The starting design is a nanobody (VHH) directed at the gliding motility lipoprotein GldH. Residues are numbered sequentially along each chain, not by an antibody scheme. All structures and effects on binding described here are computed predictions, not laboratory measurements.

Target sequence: MHDEPWPIPCFFYLDPYLCKKFRLKKGILNYISFFVLLTSYLVLPSCGTVDVFEKNATIPKQVWKSSFKPEITFTIAPNDTARYNIFIVIRHTDAYRYKNIWLNVQTESPGGVVNNQPLNLQLATDNKGWLGSGMDDIFEHRILITNPHDPQRLSPGVYRFKLENIMREDPLKHVMNVGIRLEKAP

Starting nanobody: QVQLVESGGGLVQAGGSLRLSCAASESIFRRYEMGWFRQAPGPEREFVATIDKDDDDGYYRNSVKGRFTISRDNAKNTVYLQMNNMKPEDTAVYYCAAQPTLSEGSLYEQSYWGQGTQVTVSS

Computed backbone of the complex, before any changes:
Amino acid sequence: MHDEPWPIPCFFYLDPYLCKKFRLKKGILNYISFFVLLTSYLVLPSCGTVDVFEKNATIPKQVWKSSFKPEITFTIAPNDTARYNIFIVIRHTDAYRYKNIWLNVQTESPGGVVNNQPLNLQLATDNKGWLGSGMDDIFEHRILITNPHDPQRLSPGVYRFKLENIMREDPLKHVMNVGIRLEKAP
Amino acid sequence: QVQLVESGGGLVQAGGSLRLSCAASESIFRRYEMGWFRQAPGPEREFVATIDKDDDDGYYRNSVKGRFTISRDNAKNTVYLQMNNMKPEDTAVYYCAAQPTLSEGSLYEQSYWGQGTQVTVSS
Repeated sequence: MHDEPWPIPCFFYLDPYLCKKFRLKKGILNYISFFVLLTSYLVLPSCGTVDVFEKNATIPKQVWKSSFKPEITFTIAPNDTARYNIFIVIRHTDAYRYKNIWLNVQTESPGGVVNNQPLNLQLATDNKGWLGSGMDDIFEHRILITNPHDPQRLSPGVYRFKLENIMREDPLKHVMNVGIRLEKAP
Repeated sequence: QVQLVESGGGLVQAGGSLRLSCAASESIFRRYEMGWFRQAPGPEREFVATIDKDDDDGYYRNSVKGRFTISRDNAKNTVYLQMNNMKPEDTAVYYCAAQPTLSEGSLYEQSYWGQGTQVTVSS
């Protein structure tokens, strides 16, 4: 292989004078390759950091009465500019008798605005069985309830989530935990 | 974009009855859980009733159980809210909504809302 001077590609040319004066030699190419490799390693591990905040309520004796409406709170700091994805977390045993669960999610925003959103959460299908993550007859579902393409910017202050079982069976058996998970979006 | 159209609102005497209708596009009606919400003067929009898209089971806010009935007509892509024994506290703007069934790992689908229809119950 002949040692011919190579012009630096245009995307490396921050200064046209530098581009015209630089000739790469084997030693300089080794330095640039090492630097590019090093910066690529540093960039890859740091890409897409996600802060996760999850709180779960225990359903007493795995018997969820519709009158039991666990409240989960999160406080958004005044200088927090992040956008969030919001998930419902359900943990149940394999004895749970339905493929779905109907919940009402009541959200109180800072300033007292209250929203109620009934959701049909699918937990199983005929061909796949339980859809969540399972170990030893316990299954956990993390179900996104916000738009991942337009994640929520949350106002500073306290958010209160009340989770209500609205299934026709009351009390609803074999539910272990119900919760809210916030993930900062990239 | 208007994909849900409510009708049937109006003025009714306490103890009376009213039926709301919500016509949806075929694509929304087949894929989404249809329901009714209301917003009275005051701080919150509240869930009233929803109907499972795969059967005729209705789910209700406790304060309307036994008085309100949600139903649907699949041939007309229409959901109904029959409101009986109405009370002044039922006075609100009633909204039709279509919400997706959610599962872990499912692709996002947005909810759809109608423009609302006023219901007023005089004492």

The nanobody lies across the target's strands and adjoining loops. Its CDR1 and CDR2 gather around target Trp102 and Arg168, while framework residues Phe37 and Phe47 rest on target Pro118. In CDR3, Leu102 meets target Leu119, Leu121 and Ile145, and Tyr108 reaches the target loop at Thr146 to Pro148. All mutations are in the nanobody, and each variant is compared with the incumbent, the best design so far.

## Round 1: T101L and Y108Q

In CDR3, Thr101 touches target Asn120, and Tyr108 lies against target Thr146, Asn147 and Pro148. Computed against the incumbent, the pair is strongly negative for binding. No reliable pose emerges. Losing either the small polar side chain or the aromatic ring could be responsible.

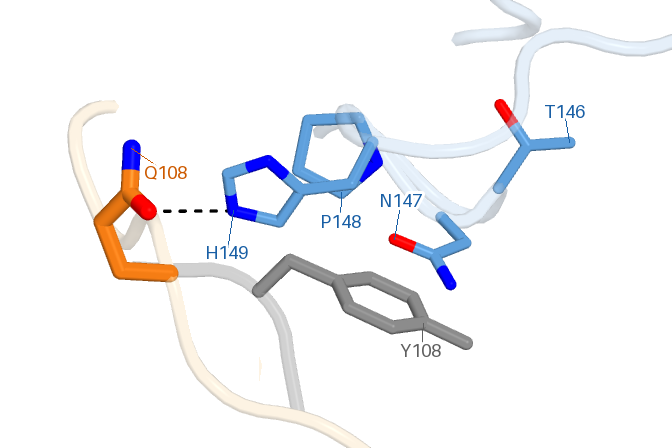
Y108Q near target Thr146 to His149, with the old side chain gray, the new one orange and target residues blue. Each close-up shows one of several predicted models, with close polar atoms joined by dashes; some don't hold up in repeat predictions, and the text doesn't count them.

## Round 2: T101D

Thr101, the neighbor of target Asn120, now changes alone. The prediction is highly unfavorable. Again the complex has no dependable pose. Both leucine and aspartate lack threonine's hydroxyl and β-branching, which may help shape CDR3.

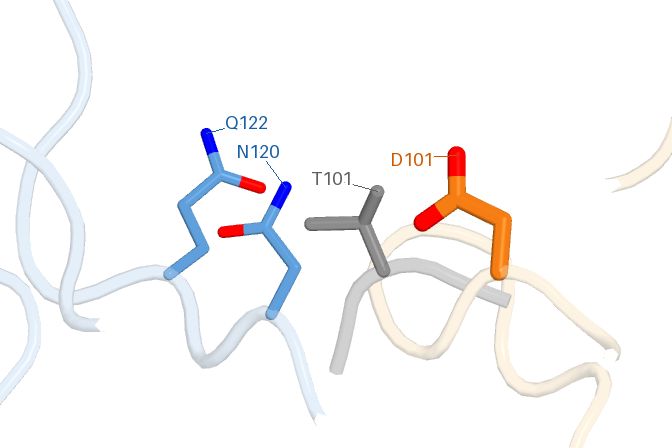
T101D beside target Asn120 and Gln122.

## Round 3: D57Y

Asp57 in CDR2 forms a salt bridge with target Arg168. Of the two designs, the better predicted binder is the variant, which becomes the incumbent. Tyr57 lies against Arg168, binder Asp55 takes over the salt bridge, and binder Asp52 gains contact with target Trp102, although contacts with target Val114 and Thr146 lapse. An aromatic face suits arginine's flat, charged end, and here it seems to come without sacrificing charge pairing.

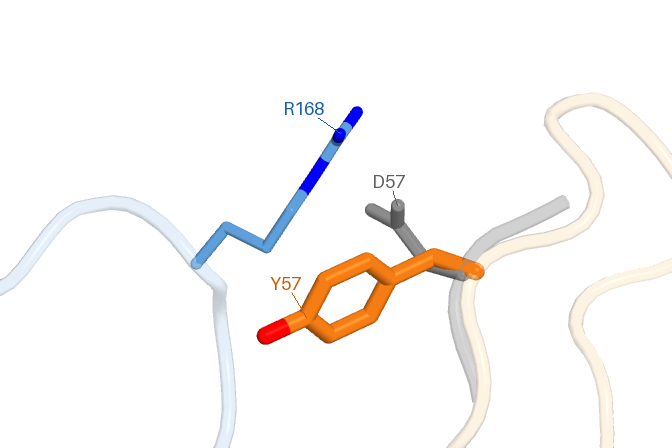
D57Y at target Arg168, with the old binder laid onto the new pose.

## Round 4: Q99T

Gln99 in CDR3 hydrogen-bonds to target Gln117. The Q99T form is predicted to grip the target less tightly and is dropped. Thr99 makes no lasting contact, and the pose shifts, separating binder Asp52 from target Trp102. Threonine is probably too short to span the gap.

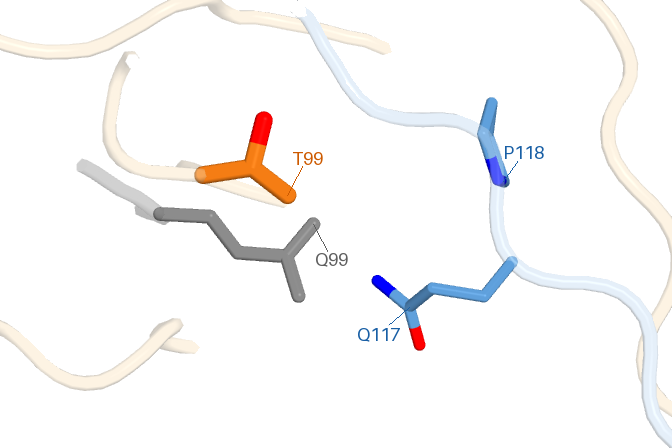
Q99T near target Gln117 and Pro118.

## Round 5: E33N

Glu33 in CDR1 contacts target Trp102 and hydrogen-bonds to target Asn120. In the model, the E33N form performs better than the incumbent and replaces it. Asn33 only grazes Trp102, and the pose shifts. Framework Glu44 now reaches target Val114 and Asn116, and Phe47 meets target Ile166, while the Asp55 salt bridge is lost. A shorter, neutral side chain may let the framework settle more favorably.

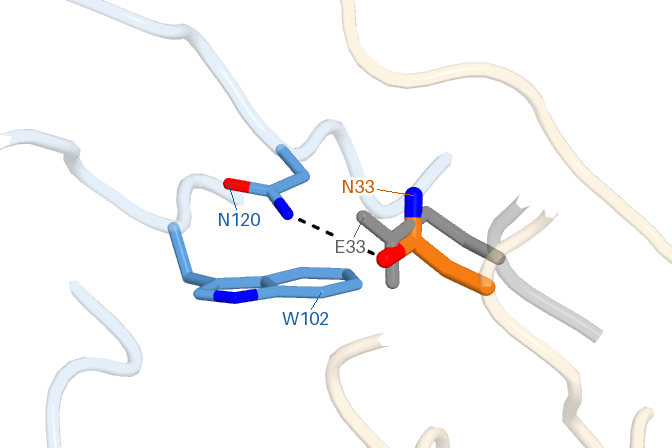
E33N beside target Trp102 and Asn120.

## Round 6: S106G and Y108F

In CDR3, Ser106 has no steady partner, and Tyr108 touches target Asn147 and Pro148. The computed effect is positive for binding, and both mutations are carried forward. Phe108 nestles among target Ile86, Thr107, Thr146 and Gln152, and the Gly106 backbone bonds to target Gln117. Binder Gly105 and Leu107 gain backbone-to-backbone hydrogen bonds with target Asn147 and Ile145, respectively, and Leu107 also meets target Val105. Glycine's flexibility and a ring without a hydroxyl plausibly let the loop lie closer, but their contributions cannot be separated.

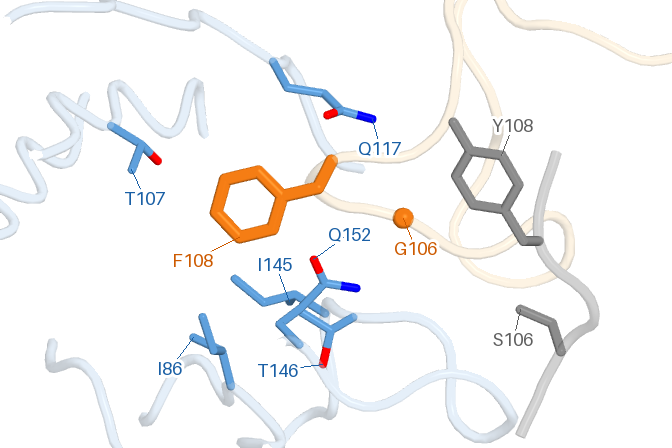
Y108F and S106G among target Ile86, Thr107, Gln117, Ile145, Thr146 and Gln152, with the old binder laid onto the new pose.

## Round 7: Q99E and L107H

Gln99 now only brushes target Asn116 to Pro118, while Leu107 sits on target Val105 and Ile145. The pair is predicted to be very unfavorable and is discarded. No credible pose results. A new charge at 99 or a polar ring on a hydrophobic patch might each contribute.

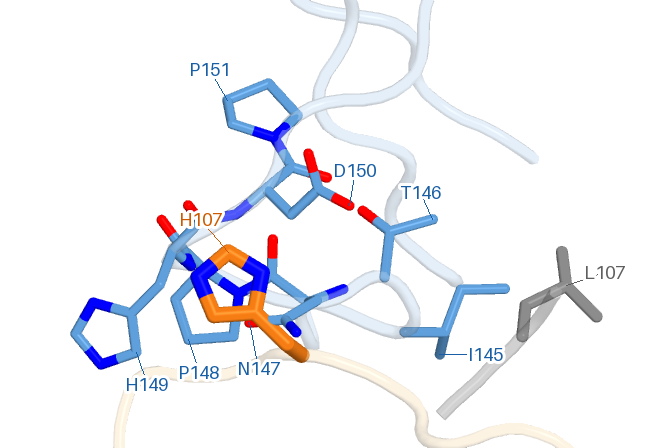
L107H near target Ile145 to Pro151, with the variant laid onto the earlier design's pose.

## Round 8: Y59V

Tyr59 in CDR2 contacts target Trp102 and Ile166 and hydrogen-bonds to the tryptophan. Between incumbent and variant, the incumbent is the better predicted binder. Val59 still touches both residues but cannot make that bond. New hydrogen bonds form to target Asn120 and Arg168, yet framework Asn62 and Lys65 lose their links to target Glu164 and Asp170. Tyrosine's reach and hydroxyl probably steady this edge of the interface.

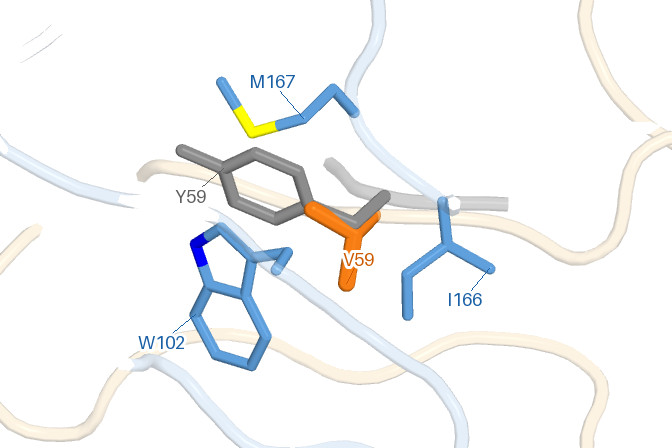
Y59V beside target Trp102, Ile166 and Met167.

## Round 9: L107F

Leu107 covers target Val105 and Ile145 and shares a backbone hydrogen bond with the latter. The L107F form is expected to hold the target about as tightly, so the incumbent stays. Phe107 keeps these interactions and adds target Thr107, Gln117 and Leu119. However, binder Gly106 loses its bond to Gln117, and binder Phe108 leaves Thr107. The larger ring appears to gain contacts at its neighbors' expense.

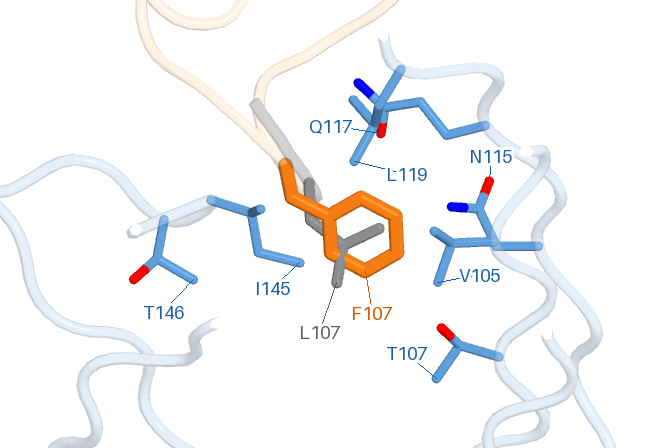
L107F among target Val105, Thr107, Gln117, Leu119 and Ile145.

## Round 10: G58Y

Gly58 in CDR2 makes only glancing contact with target Arg168. The G58Y form performs far worse than the incumbent in the prediction. Its backbone bonds to Arg168, but framework Glu44, Phe47 and Asn62 lose interactions with target Asn116, Asn104 and Ser66, respectively. Adding a side chain may distort CDR2 and unseat the framework.

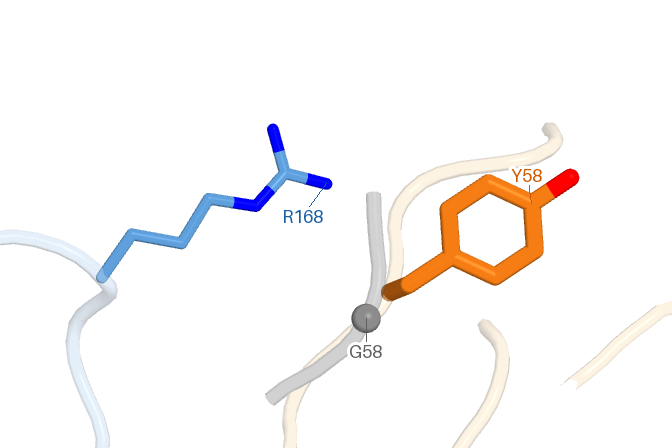
G58Y next to target Arg168.

## Round 11: Y57W and L107H

Tyr57 rests against target Arg168, and Leu107 against target Val105 and Ile145. Relative to the incumbent, the computed effect on binding is roughly flat, and neither mutation is kept. Trp57 still contacts Arg168, but His107 has no stable partner and the nanobody adopts a different pose. The tie therefore does not show that histidine fits leucine's site, and the contacts do not explain it.

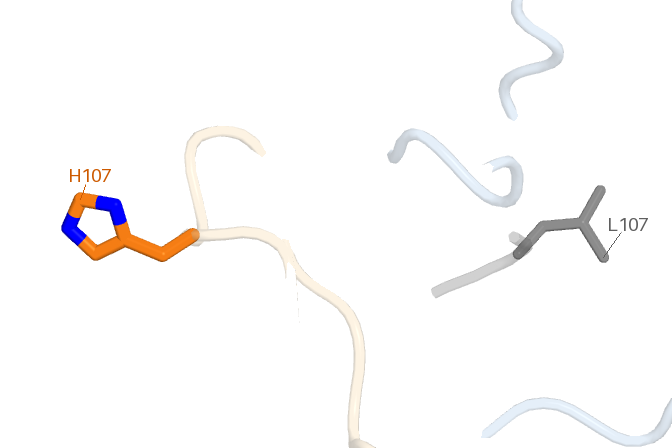
L107H with the old binder laid onto the new pose, where no target residue is close enough to draw.

## Round 12: P100L and L107Q

In CDR3, Pro100 skims target Gln117, and Leu107 occupies the target's Val105 and Ile145 patch. The modelled result is unfavorable. Leu100 finds no steady partner. Gln107 retains leucine's contacts and adds Gln117, but binder Gly105 loses its backbone bond to target Asn147. Either the loss of proline's rigidity or an amide on a nonpolar surface could loosen the loop.

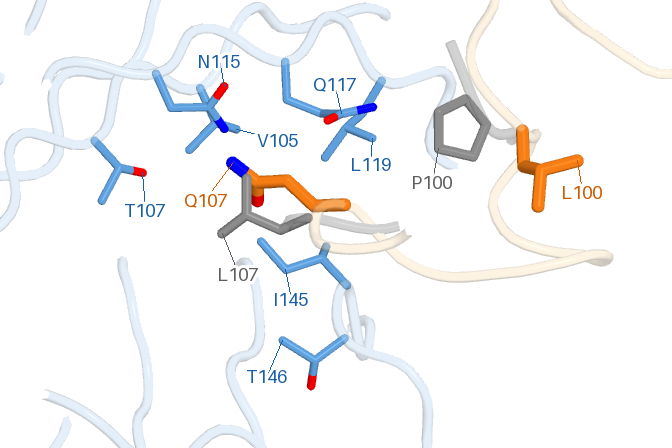
L107Q and P100L near target Val105, Gln117, Leu119 and Ile145.

## Round 13: G58S and G106D

Gly58 lies at the edge of target Arg168, and the Gly106 backbone bonds to target Gln117. Of the two designs, the incumbent is by far the better predicted binder. Ser58 still scarcely meets Arg168, while Asp106 disengages and CDR3 loses its backbone bonds to target Ile145 and Asn147. This suggests the loop needs glycine at 106, although round 10 makes position 58 a suspect too.

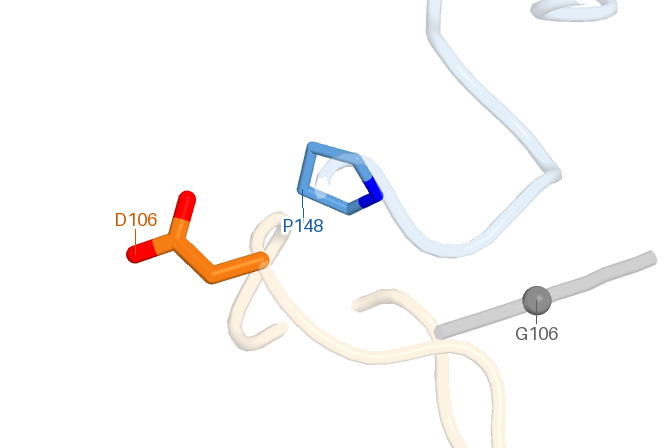
G106D near target Pro148, with the old binder laid onto the new pose.

## Round 14: T50D

Thr50 in CDR2 sits against target Trp102 and Pro118. The T50D form is predicted to grip the target much less tightly. It yields no trustworthy pose. Burying a carboxylate between two largely nonpolar rings is likely to be costly.

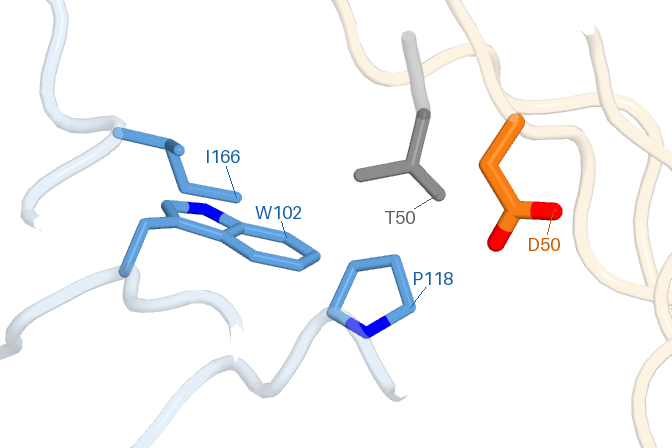
T50D among target Trp102, Pro118 and Ile166.

## Round 15: Y57E and G105I

Tyr57 contacts target Arg168, and Gly105 in CDR3 pairs its backbone with target Asn147. The modelled variant performs worse than the incumbent. Glu57 makes a salt bridge with Arg168, but Ile105 has no steady contact, and binder residues 106 to 108 each lose an interaction. A branched side chain may disrupt the CDR3 turn, though round 3 also favored tyrosine over an acid at 57.

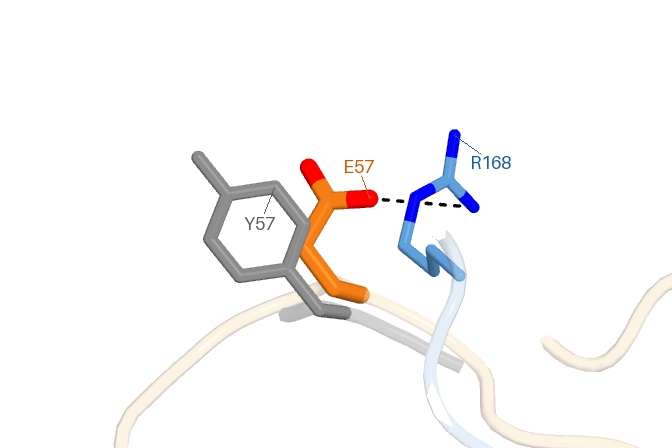
Y57E at target Arg168.

## Round 16: L107R

Leu107, seated on target Val105 and Ile145, changes alone. The computed outcome is strongly negative for binding. Arg107 finds no lasting partner and the pose shifts, costing binder Glu44, Phe47 and Thr50 interactions with target Asn116, Asn104 and Pro118, respectively. A long, charged side chain is probably a poor match for this hydrophobic patch.

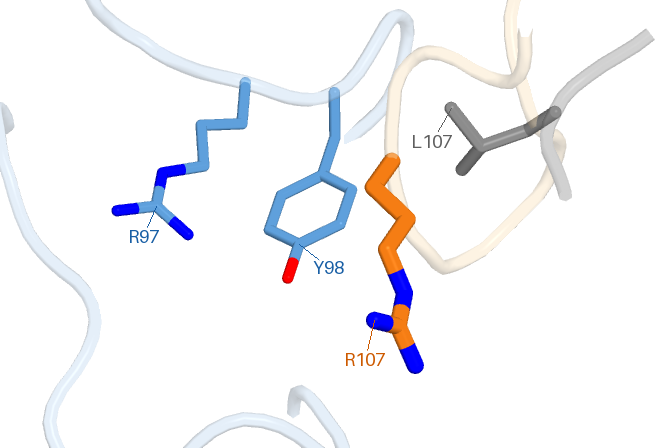
L107R near target Arg97 and Tyr98, with the old binder laid onto the new pose.

## The final design

The best design is the round 6 incumbent, carrying E33N, D57Y, S106G and Y108F. It is predicted to bind far better than the starting nanobody, with a confidently modelled interface.

Final nanobody: QVQLVESGGGLVQAGGSLRLSCAASESIFRRYNMGWFRQAPGPEREFVATIDKDDDYGYYRNSVKGRFTISRDNAKNTVYLQMNNMKPEDTAVYYCAAQPTLSEGGLFEQSYWGQGTQVTVSS

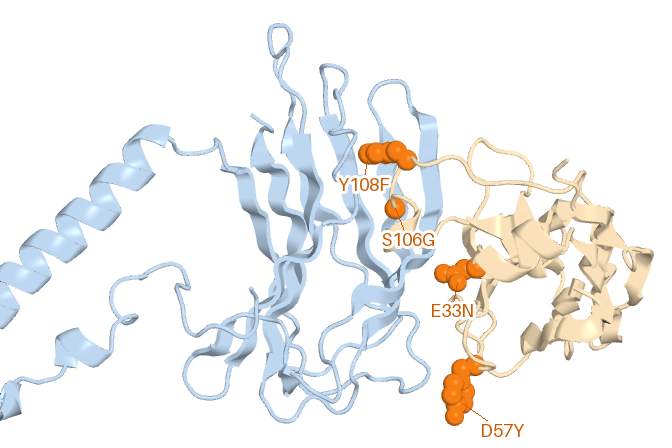
The final complex, with the target pale blue, the binder pale orange and side chains that differ from the start as orange spheres.

## What the predictions favor

On one side of the site, the predictions favor a small, uncharged Thr50 against target Trp102 and Pro118, Tyr59 against target Trp102 and Ile166, and an aromatic residue at 57 against target Arg168. Glycine is preferred at 58, and asparagine over glutamate at 33. The framework adds Phe47 on target Pro118 and polar links from Glu44, Asn62 and Lys65.

On the other side, they favor a CDR3 that lies close enough to pair its backbone with target Ile145 and Asn147. The best design has glycines at 105 and 106 and Phe108 beside target Ile86, although these positions were only changed alongside others. Leucine or phenylalanine at 107 suits target Val105 and Ile145, and Gln99 and Thr101 are best retained.

The changes to avoid are aspartate at 50 or 101, arginine at 107, bulk at 58 and shorter side chains at 59 or 99. An added contact or salt bridge does not ensure better predicted binding when neighboring residues lose their hold.